# A nanobody against an IrrE N-terminal-like domain

The target is an IrrE N-terminal-like domain-containing protein from Prokaryotic dsDNA virus sp.

Target sequence: MKQLYHWEIQSIIDSYDLESIYFITDSSRLKGQYIAEDDAIILNPKQTKKEFTLSLLHEICHALDCKKLGVTKYLKKYNQASQIALHNGLDFYNDNKWEIRAEKFAHREYKLLKFNKKEK

Starting nanobody, numbered sequentially along the chain: QVQLVESGGGLVQPGGSLRLSCAASGFIFRRAMVNWYRQVPGQGLEWVTSIANDGGTVYADSVKGRFTVSRDNPKSTVSLQMNSLKPEDTGVYYCMAARPFSPGDKHWGQGTQVTVSS

This is the structural model for those sequences.
Amino acid sequence: MKQLYHWEIQSIIDSYDLESIYFITDSSRLKGQYIAEDDAIILNPKQTKKEFTLSLLHEICHALDCKKLGVTKYLKKYNQASQIALHNGLDFYNDNKWEIRAEKFAHREYKLLKFNKKEK
Amino acid sequence: QVQLVESGGGLVQPGGSLRLSCAASGFIFRRAMVNWYRQVPGQGLEWVTSIANDGGTVYADSVKGRFTVSRDNPKSTVSLQMNSLKPEDTGVYYCMAARPFSPGDKHWGQGTQVTVSS
């Protein structure tokens, strides 16, 4: 089978001390989404195992940053970063520093998971 | 279904004013950033202003001091007050709603024409 089992997803989430986070799947057009107000991660199950794992790790980074700063402060800083990108003629999502940070986190953490899983 | 509808465009003389409105439905409006863009003839899409869910605003340098964006969350509307209009403000004005942390989840209106001409 090509997708992560639910227990594997939960094991990854738990390793980052995010035990209270809501995790749901949705076959929407989005690969993934973090909802700070609800402390929820939504992932599209119609992705390869690699893409799904990267999407999960990306949203985990948002959840960790939100936990550190608190919901109100994190949302304010995220919105400011999007508005700065727009003012500079850039993309409100792809050039948002928090999204760039989450993407780098996902790729770094994915390599660590792949290295650790080679014996399984 | 998500829908954004712009209104309030028209023909106005230089120095005049217009007030555009963007009415939203089908999503949690209070959680969205709303942006105004304009399509200027012969040029690409130009960002005009942004209003965040907390009411924070930012403006393109070309409109700062002349345009004011505001939102009414109970009515799910955003307004753009345009004062001291210039011929270079001519274009089709679009509102766009985007949710935080959502890759490419953009919802666009159909646009409203603004023409500044003597």
């Amino acid at each position: 089978m090509k997708q992560l089992y639910h227990w594997e997803i939960q094991s990854i989430i738990d390793s980052y001390d995010l035990e209270s986070i809501y995790f749901i799947t949705d076959s929407s057009r989005l690969k993934g989404q973090y909802i700070a107000e609800d402390d929820a991660i939504i992932l599209n199950p119609k992705q390869t195992k690699k893409e799904f794992t990267l999407s999960l790790l990306h949203e985990i980074c948002h959840a960790l940053d939100c936990k550190k700063l608190g919901v109100t402060k994190y949302l304010k800083k995220y919105n400011q970063a999007s508005q700065i990108a727009l003012h500079n003629g850039l993309d409100f999502y792809n050039d948002n520093k928090w999204e760039i940070r989450a993407e780098k986190f996902a790729h770094r953490e994915y390599k660590l998971l792949k290295f650790n899983k080679k014996e399984k | 279904q998500v829908q954004l509808v712009e209104s309030g465009g028209g023909l106005v003389q230089p120095g005049g004013s217009l007030r555009l409105s963007c009415a939203a439905s089908g999503f949690i409006f209070r959680r969205a950033m709303v942006n105004w863009y304009r399509q200027v003839p012969g040029q690409g899409l130009e960002w005009v202003t942004s209003i965040a869910n907390d009411g924070g605003t930012v403006y393109a340098d070309s409109v700062k001091g002349r345009f004011t964006v505001s939102r009414d969350n109970p009515k799910s509307t955003v307004s753009l007050q345009m004062n001291s209009l210039k011929p270079e403000d001519t274009g089709v004005y679009y509102c766009m709603a985007a949710r935080p942390f959502s890759p490419g989840d953009k919802h666009w209106g159909q646009g409203t024409q603004v023409t500044v001409s003597s």

All structures here are models, and the effects on binding are computed estimates that no experiment has tested.

## The CDR loops and the target's helices

Trial 1 made the substitution F101A in CDR3. The phenylalanine lay against the target's helical residues H62, Y74, L75 and Y78, and also had a backbone hydrogen bond with Y78. The variant was predicted to bind worse than the starting design, which remained the incumbent. It could not be placed on the target with confidence. A methyl group probably offered too little nonpolar surface to fill this largely aromatic pocket.

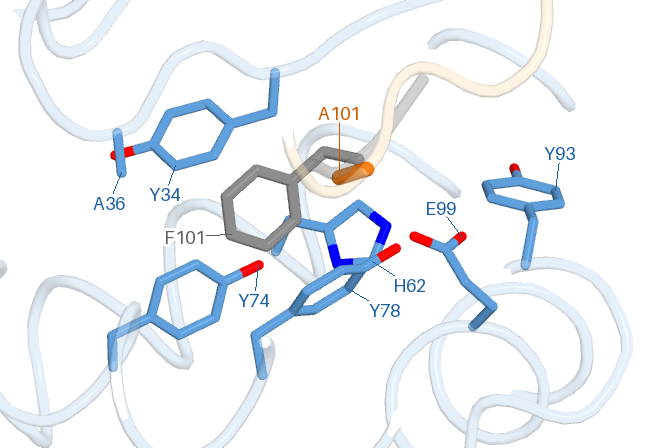
F101A, with the old side chain in gray, the new one in orange and the target's residues, including H62, Y74 and Y78, in blue. In every panel, a dashed line is a polar contact in that particular model; the text follows the consensus of the predictions, so the two can differ.

In trial 2, G56D added a side chain to a CDR2 glycine that had a backbone hydrogen bond with the target's Q83. The modelled interface improved, and this design became the incumbent. D56 kept that bond and formed a salt bridge with the target's K76, as did the binder's nearby D54. Farther off, the binder's S102 met the target's Q33. Pairing acidic groups with the lysine was the likely source of the gain.

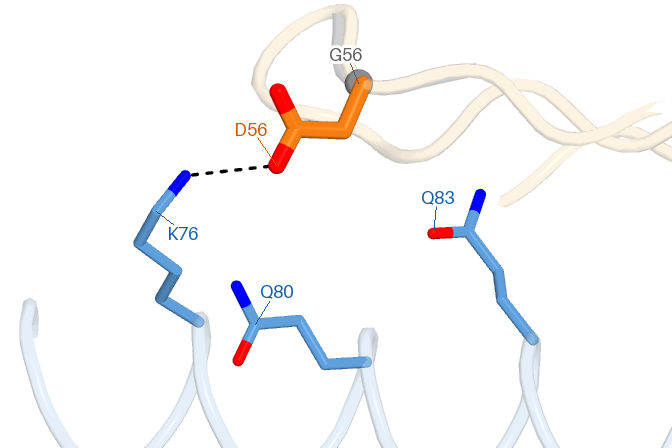
G56D beside the target's K76, Q80 and Q83.

Trial 3 tested R31Y in CDR1, where the arginine rested against the target's E37 and formed a salt bridge with D38. Predicted binding was about the same, and the incumbent stood. The tyrosine kept the E37 contact without the salt bridge, while the binder's M33 reached the target's F92. The added nonpolar contact may have offset the lost charge pair.

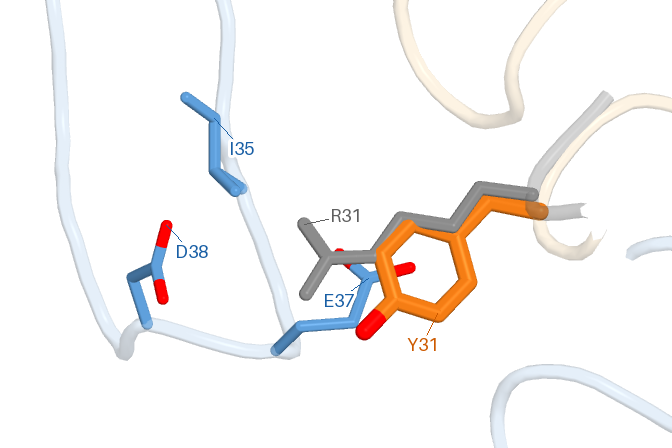
R31Y with the target's I35, E37 and D38.

Trial 4, P100M, replaced a CDR3 proline that leaned on the target's Y78. The result was a large predicted loss, and the substitution was dropped. No reliable binding arrangement emerged. Proline restricts the backbone, so it may have been holding the loop in the shape needed to present its neighbour F101 to the pocket.

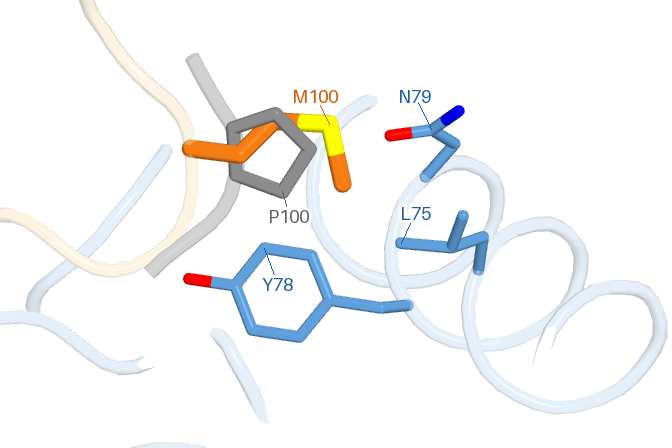
P100M near the target's L75, Y78 and N79.

Trial 5 put a larger ring at the CDR3 tip with F101W, in place of the phenylalanine that touched the target's H62, Y74, L75 and Y78. This design was predicted to bind more weakly and was set aside. Tryptophan retained L75 and Y78 but lost H62, Y74 and the backbone hydrogen bond. Elsewhere, the binder's M33 gained the target's L86 and F92, while its R31 parted from the target's D38 and its S102 from Q33. The indole was probably too bulky to seat in the same way, and shifted the binder.

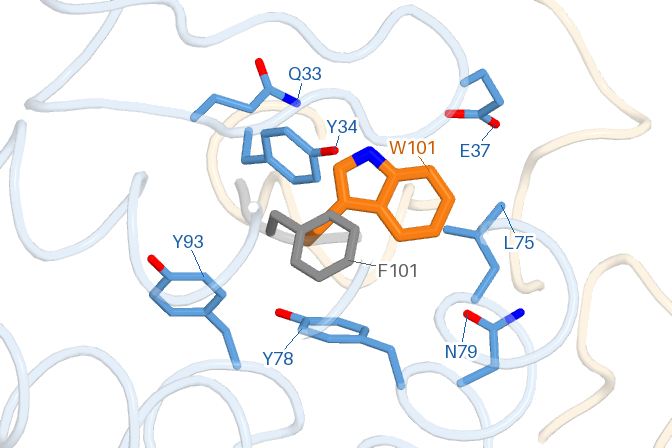
F101W among the target's Q33, Y34, L75 and Y78.

## CDR3 along the target's strand and loop

Trial 6 introduced G104L at a CDR3 glycine that only grazed L30, in a loop of the target. The modelled interface was essentially unchanged, so the glycine stayed. Leucine did settle against L30. Evidently there was room for a side chain, but nonpolar contact alone seemed to add little.

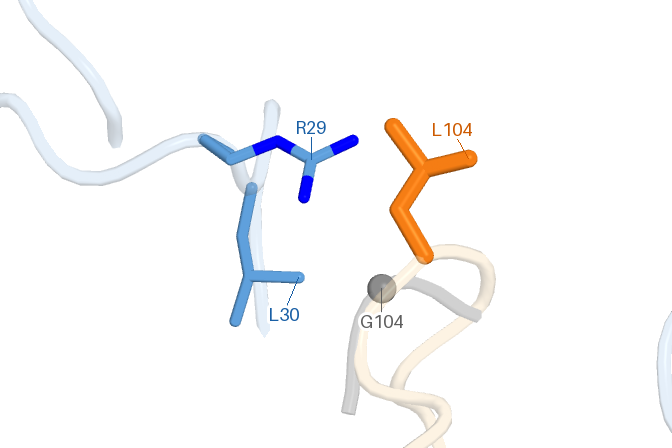
G104L next to the target's R29 and L30.

In trial 7, R99S shortened a CDR3 arginine that had only marginal contact with the target's strand residues Q33 and I35. The design was predicted to bind far worse and was discarded. Its position on the target was uncertain. The arginine's sparse contacts did not explain so large an effect, although it may have supported the loop or complemented the target's nearby acidic E37.

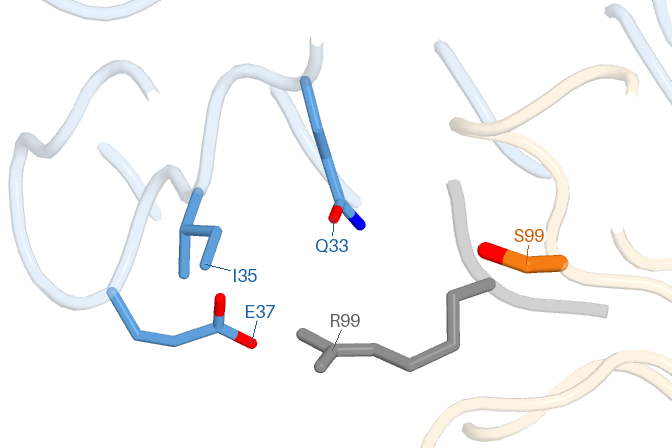
R99S with the target's Q33, I35 and E37.

Trial 8, F101Y, added a hydroxyl to the ring that sat among the target's H62, Y74, L75 and Y78. The modelled interface deteriorated sharply, and the incumbent was kept. Modelling gave no dependable complex. A hydroxyl lengthens the ring and is costly to bury without a hydrogen-bonding partner, so the pocket may have been unable to accept it.

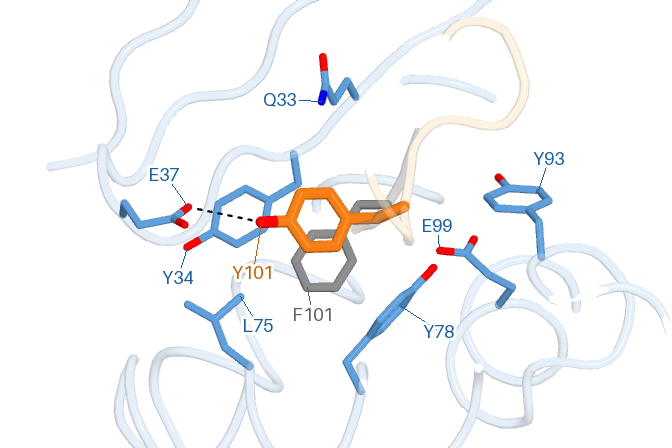
F101Y with the target's Y34, L75, Y78 and Y93.

Trial 9 returned to the glycine that brushed the target's L30, this time with G104E. It gave a predicted gain and became the incumbent, now carrying G56D/G104E. The glutamate lay along the target's R29 and L30 and hydrogen-bonded to the backbone of L30. Since leucine had also reached L30 without benefit, the polar bond and a negative charge beside R29 were the likelier explanation.

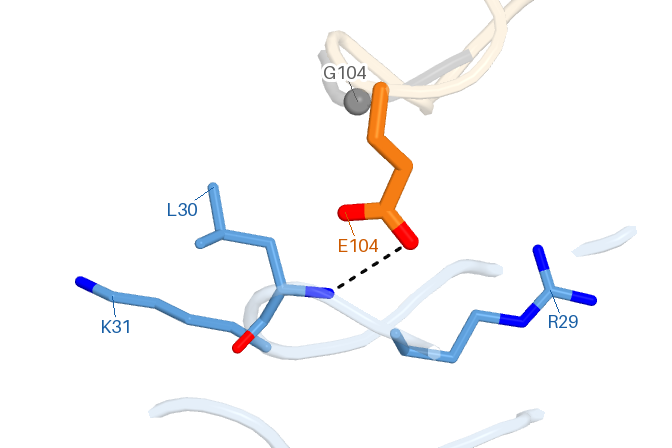
G104E beside the target's R29, L30 and K31.

## Around the target's Y78, Q83 and E37

Trial 10 tried F101Y on the new incumbent, whose phenylalanine touched the target's Y34 as well as H62, Y74, L75 and Y78. A large predicted loss followed, and phenylalanine was retained. This time the model showed the tyrosine against the strand residues Q33, Y34 and I35, still touching L75 and Y78 but away from H62 and Y74. The backbone hydrogen bond with Y78 passed to the binder's P100, which lost the target's L75, and the binder's M33 picked up the target's F92. The longer, more polar ring appeared to have been displaced from the pocket.

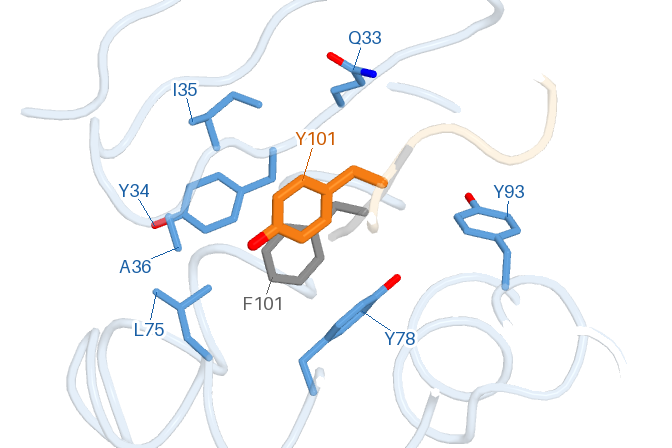
F101Y alongside the target's Q33, Y34, I35, L75 and Y78.

Trial 11 made P100L, at the proline then resting on the target's L75 and Y78. The variant was predicted to bind much more weakly and was not kept. Leucine touched Y78 and N79 and made a backbone hydrogen bond with the target's Q33, while the binder's K106 gained a salt bridge with the target's D91. However, the binder's F101 lost its backbone bond with Y78. Together with the methionine result, this suggested that proline's control of loop shape mattered more than extra contacts.

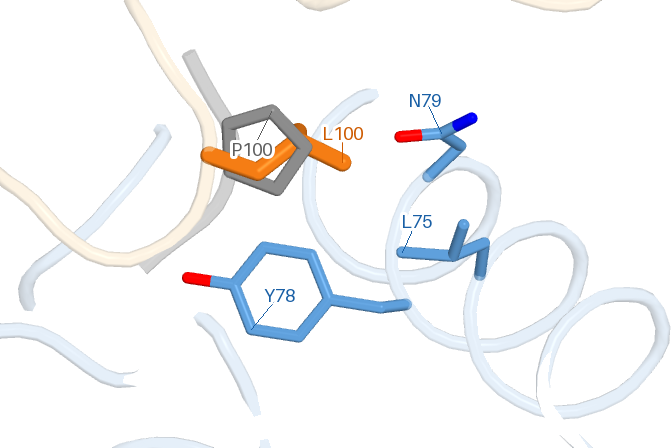
P100L with the target's L75, Y78 and N79.

In trial 12, S50Q lengthened a CDR2 serine that sat against the target's Q83 and hydrogen-bonded to it. The modelled interface deteriorated greatly, leaving the incumbent in place. Glutamine still bonded to Q83 and reached the target's L86, and the binder's M33 gained the target's F92, but the framework residue W47 came away from the target's H87. The longer side chain may have wedged the binder off this helix.

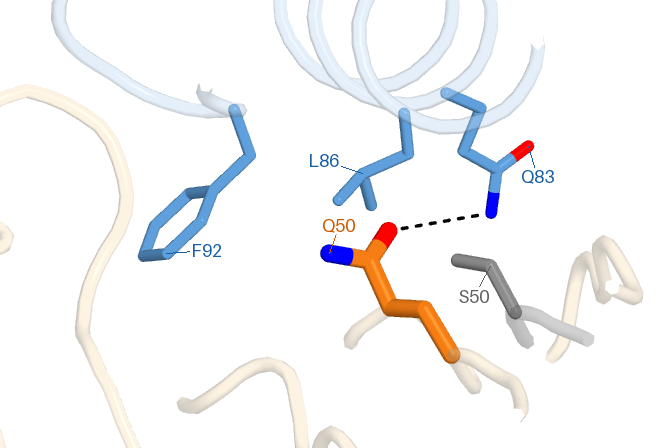
S50Q near the target's Q83, L86 and F92.

Trial 13 repeated R31Y, with the arginine still against the target's E37 and paired with D38. On this incumbent the substitution was predicted to bind worse, and it was rejected. Tyrosine again kept only the E37 contact, and this time no new contact appeared elsewhere. That might account for the difference from trial 3, though the value of the arginine clearly depended on its background in these models.

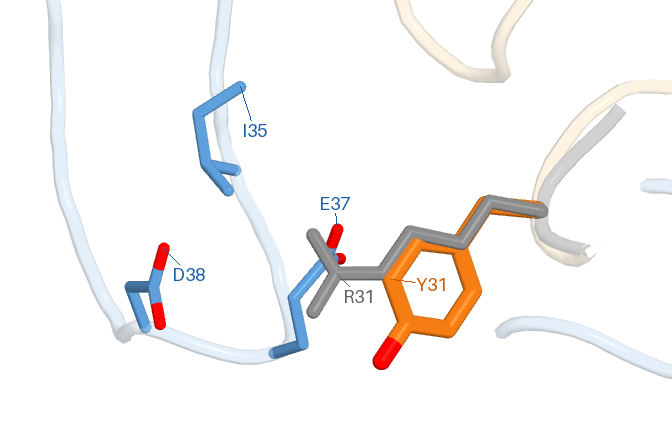
R31Y beside the target's I35, E37 and D38.

## The flanks of the CDR3 tip

Trial 14, E104N, exchanged the glutamate that touched the target's R29 and L30 and bonded to the L30 backbone. The outcome was a predicted loss, so glutamate stayed. Asparagine touched L30 but lost both R29 and the hydrogen bond. Being shorter and neutral, it probably lacked the reach and charge that suited this loop.

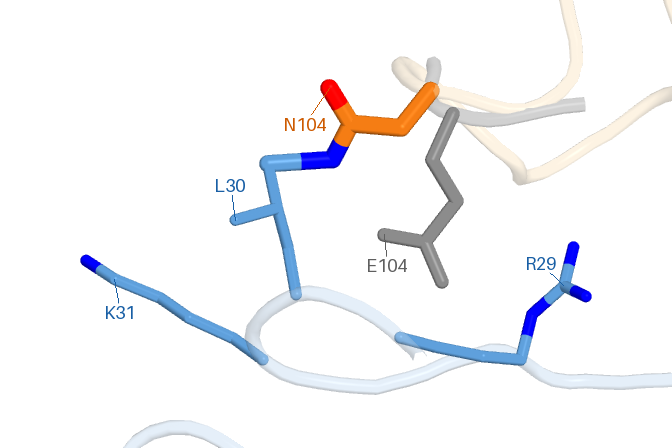
E104N with the target's R29, L30 and K31.

Trial 15 examined P103M, at a CDR3 proline lying against the target's loop residue Y93. The design was predicted to bind about as well as the incumbent and was not adopted. Methionine made the same contact with Y93. Unlike position 100, this one seemed to have no special need for proline's rigidity.

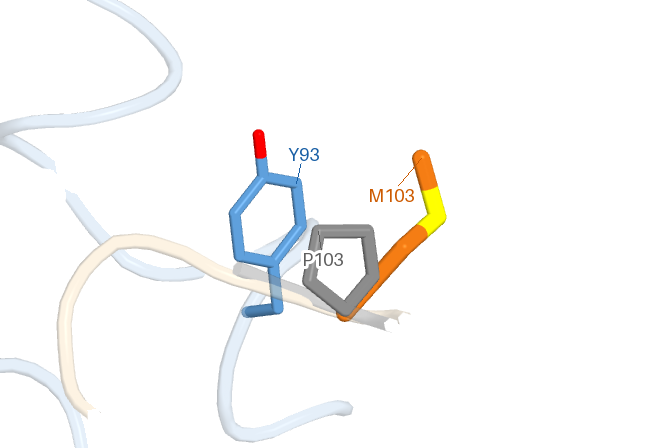
P103M against the target's Y93.

In trial 16, R99Y replaced the arginine, now just skimming the target's I35 and E37. The variant was predicted to bind more weakly and was passed over. Tyrosine made only a glancing contact with the target's Q33. The binder's K106 gained a salt bridge with the target's D91, but its P100 lost the target's L75 and its E104 lost the bond to the L30 backbone. Changes on both sides of the tip supported the idea that R99 helped to position CDR3.

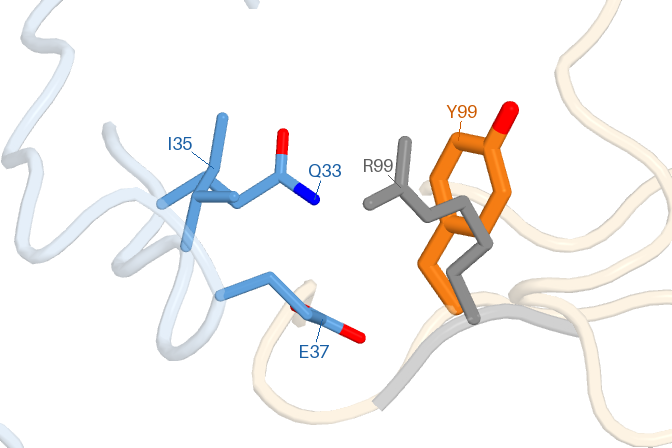
R99Y near the target's Q33, I35 and E37.

## CDR2 and the pocket at the target's Y78

Trial 17 placed a nonpolar side chain, through S50L, at the serine hydrogen-bonded to the target's Q83. This was predicted to bind far worse, and serine was kept. No trustworthy placement of the binder was found. Leucine's side chain cannot make that hydrogen bond, but glutamine had kept it and also fared badly, so excess size was the more likely common cause.

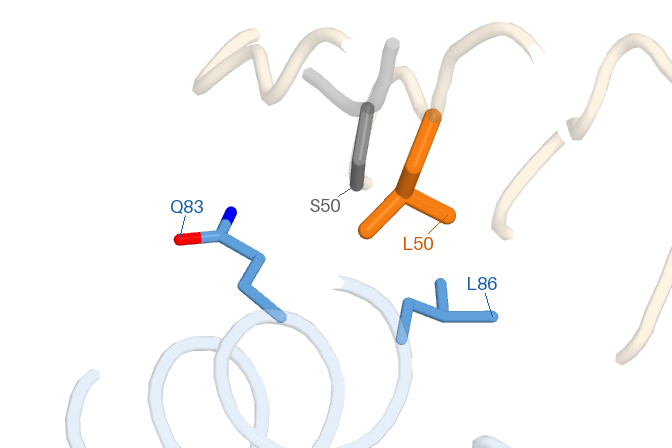
S50L with the target's Q83 and L86.

Trial 18 made F101L, at the ring enclosed by the target's Y34, H62, Y74, L75 and Y78. The design was predicted to bind more tightly and became the incumbent. Leucine gave up L75 but kept Y34, H62, Y74 and Y78, along with the backbone hydrogen bond. The contacts alone did not explain the gain. A compact, branched hydrocarbon may simply have fitted more comfortably, filling space that alanine could not while avoiding the bulk of tryptophan and the hydroxyl of tyrosine.

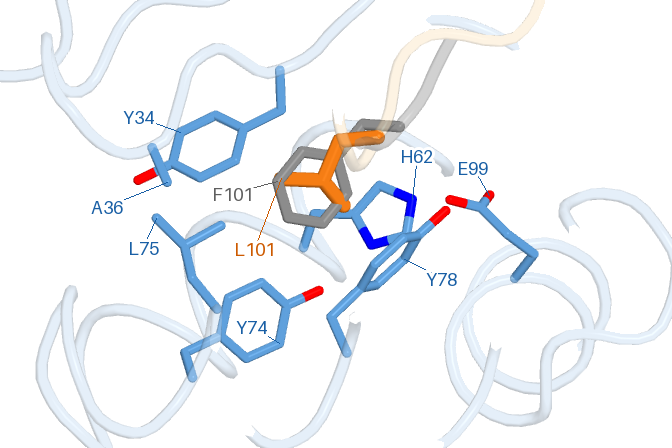
F101L among the target's Y34, H62, Y74 and Y78.

Trial 19 tested T57P in CDR2, where the threonine had only slight contact with the target's Q83. There was no appreciable predicted change, and the incumbent stood. Proline was equally peripheral. The binder's M33 traded the target's N79 and Q83 for F92, and its A52 lost the target's N79, suggesting a small rearrangement with little net effect.

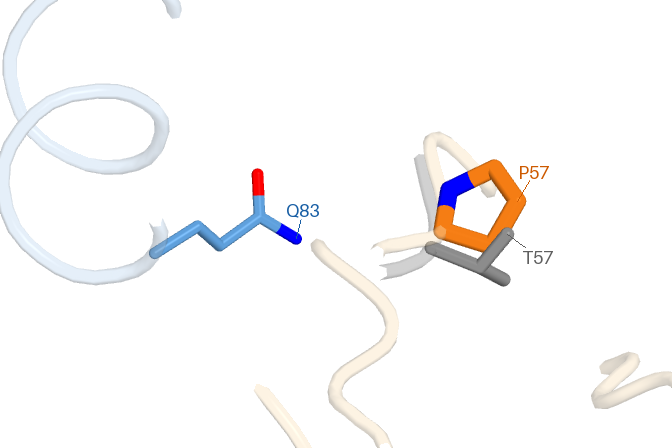
T57P near the target's Q83.

## The assembled interface

The best design was that of trial 18, carrying G56D/F101L/G104E. It was predicted to bind far better than the starting nanobody, although confidence in its modelled interface was only moderate.

Final sequence: QVQLVESGGGLVQPGGSLRLSCAASGFIFRRAMVNWYRQVPGQGLEWVTSIANDGDTVYADSVKGRFTVSRDNPKSTVSLQMNSLKPEDTGVYYCMAARPLSPEDKHWGQGTQVTVSS

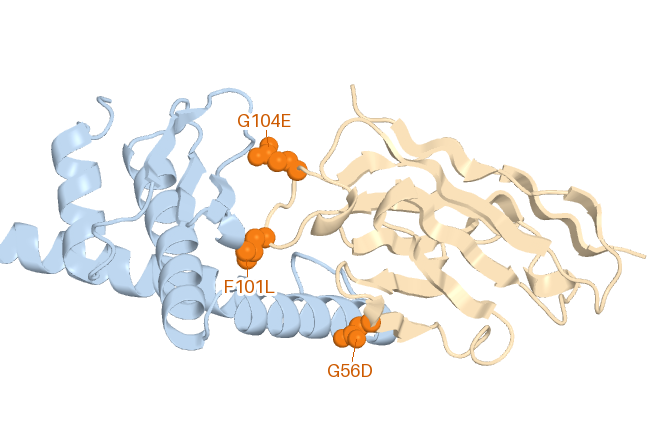
The whole final complex, with the target in pale blue, the binder in pale orange and the side chains that differ from the start as orange spheres.

## What this target wants from a binder

The predictions favored a medium-sized, nonpolar side chain at binder position 101, in the pocket formed by the target's Y34, H62, Y74 and Y78, with the backbone hydrogen bond to Y78 intact. Leucine did best, followed by phenylalanine, while alanine, tryptophan and tyrosine were disfavored. The approach to the pocket needed P100 and R99, and in the final model that arginine formed a salt bridge with the target's E37.

On either side, the models favored acidic groups facing the target's basic residues. The binder's D54 and D56 paired with the target's K76, and its E104 and D105 with R29. Position 104 did best with glutamate, which also reached the backbone of the target's L30; neither leucine nor asparagine offered the same benefit.

Along the target's helix from N79 to H87, the predictions favored a small serine at binder position 50, hydrogen-bonded to Q83, and larger side chains there were best avoided. The binder's M33, W47, A52, N53, V58 and D61 also lined this helix, and its M96, A98 and K106 covered the target's F92, but none of these was varied. Binder positions 57 and 103 tolerated the substitutions tried without a predicted benefit. At position 31, arginine was the safer choice, even though its salt bridge with the target's D38 was absent from the final model.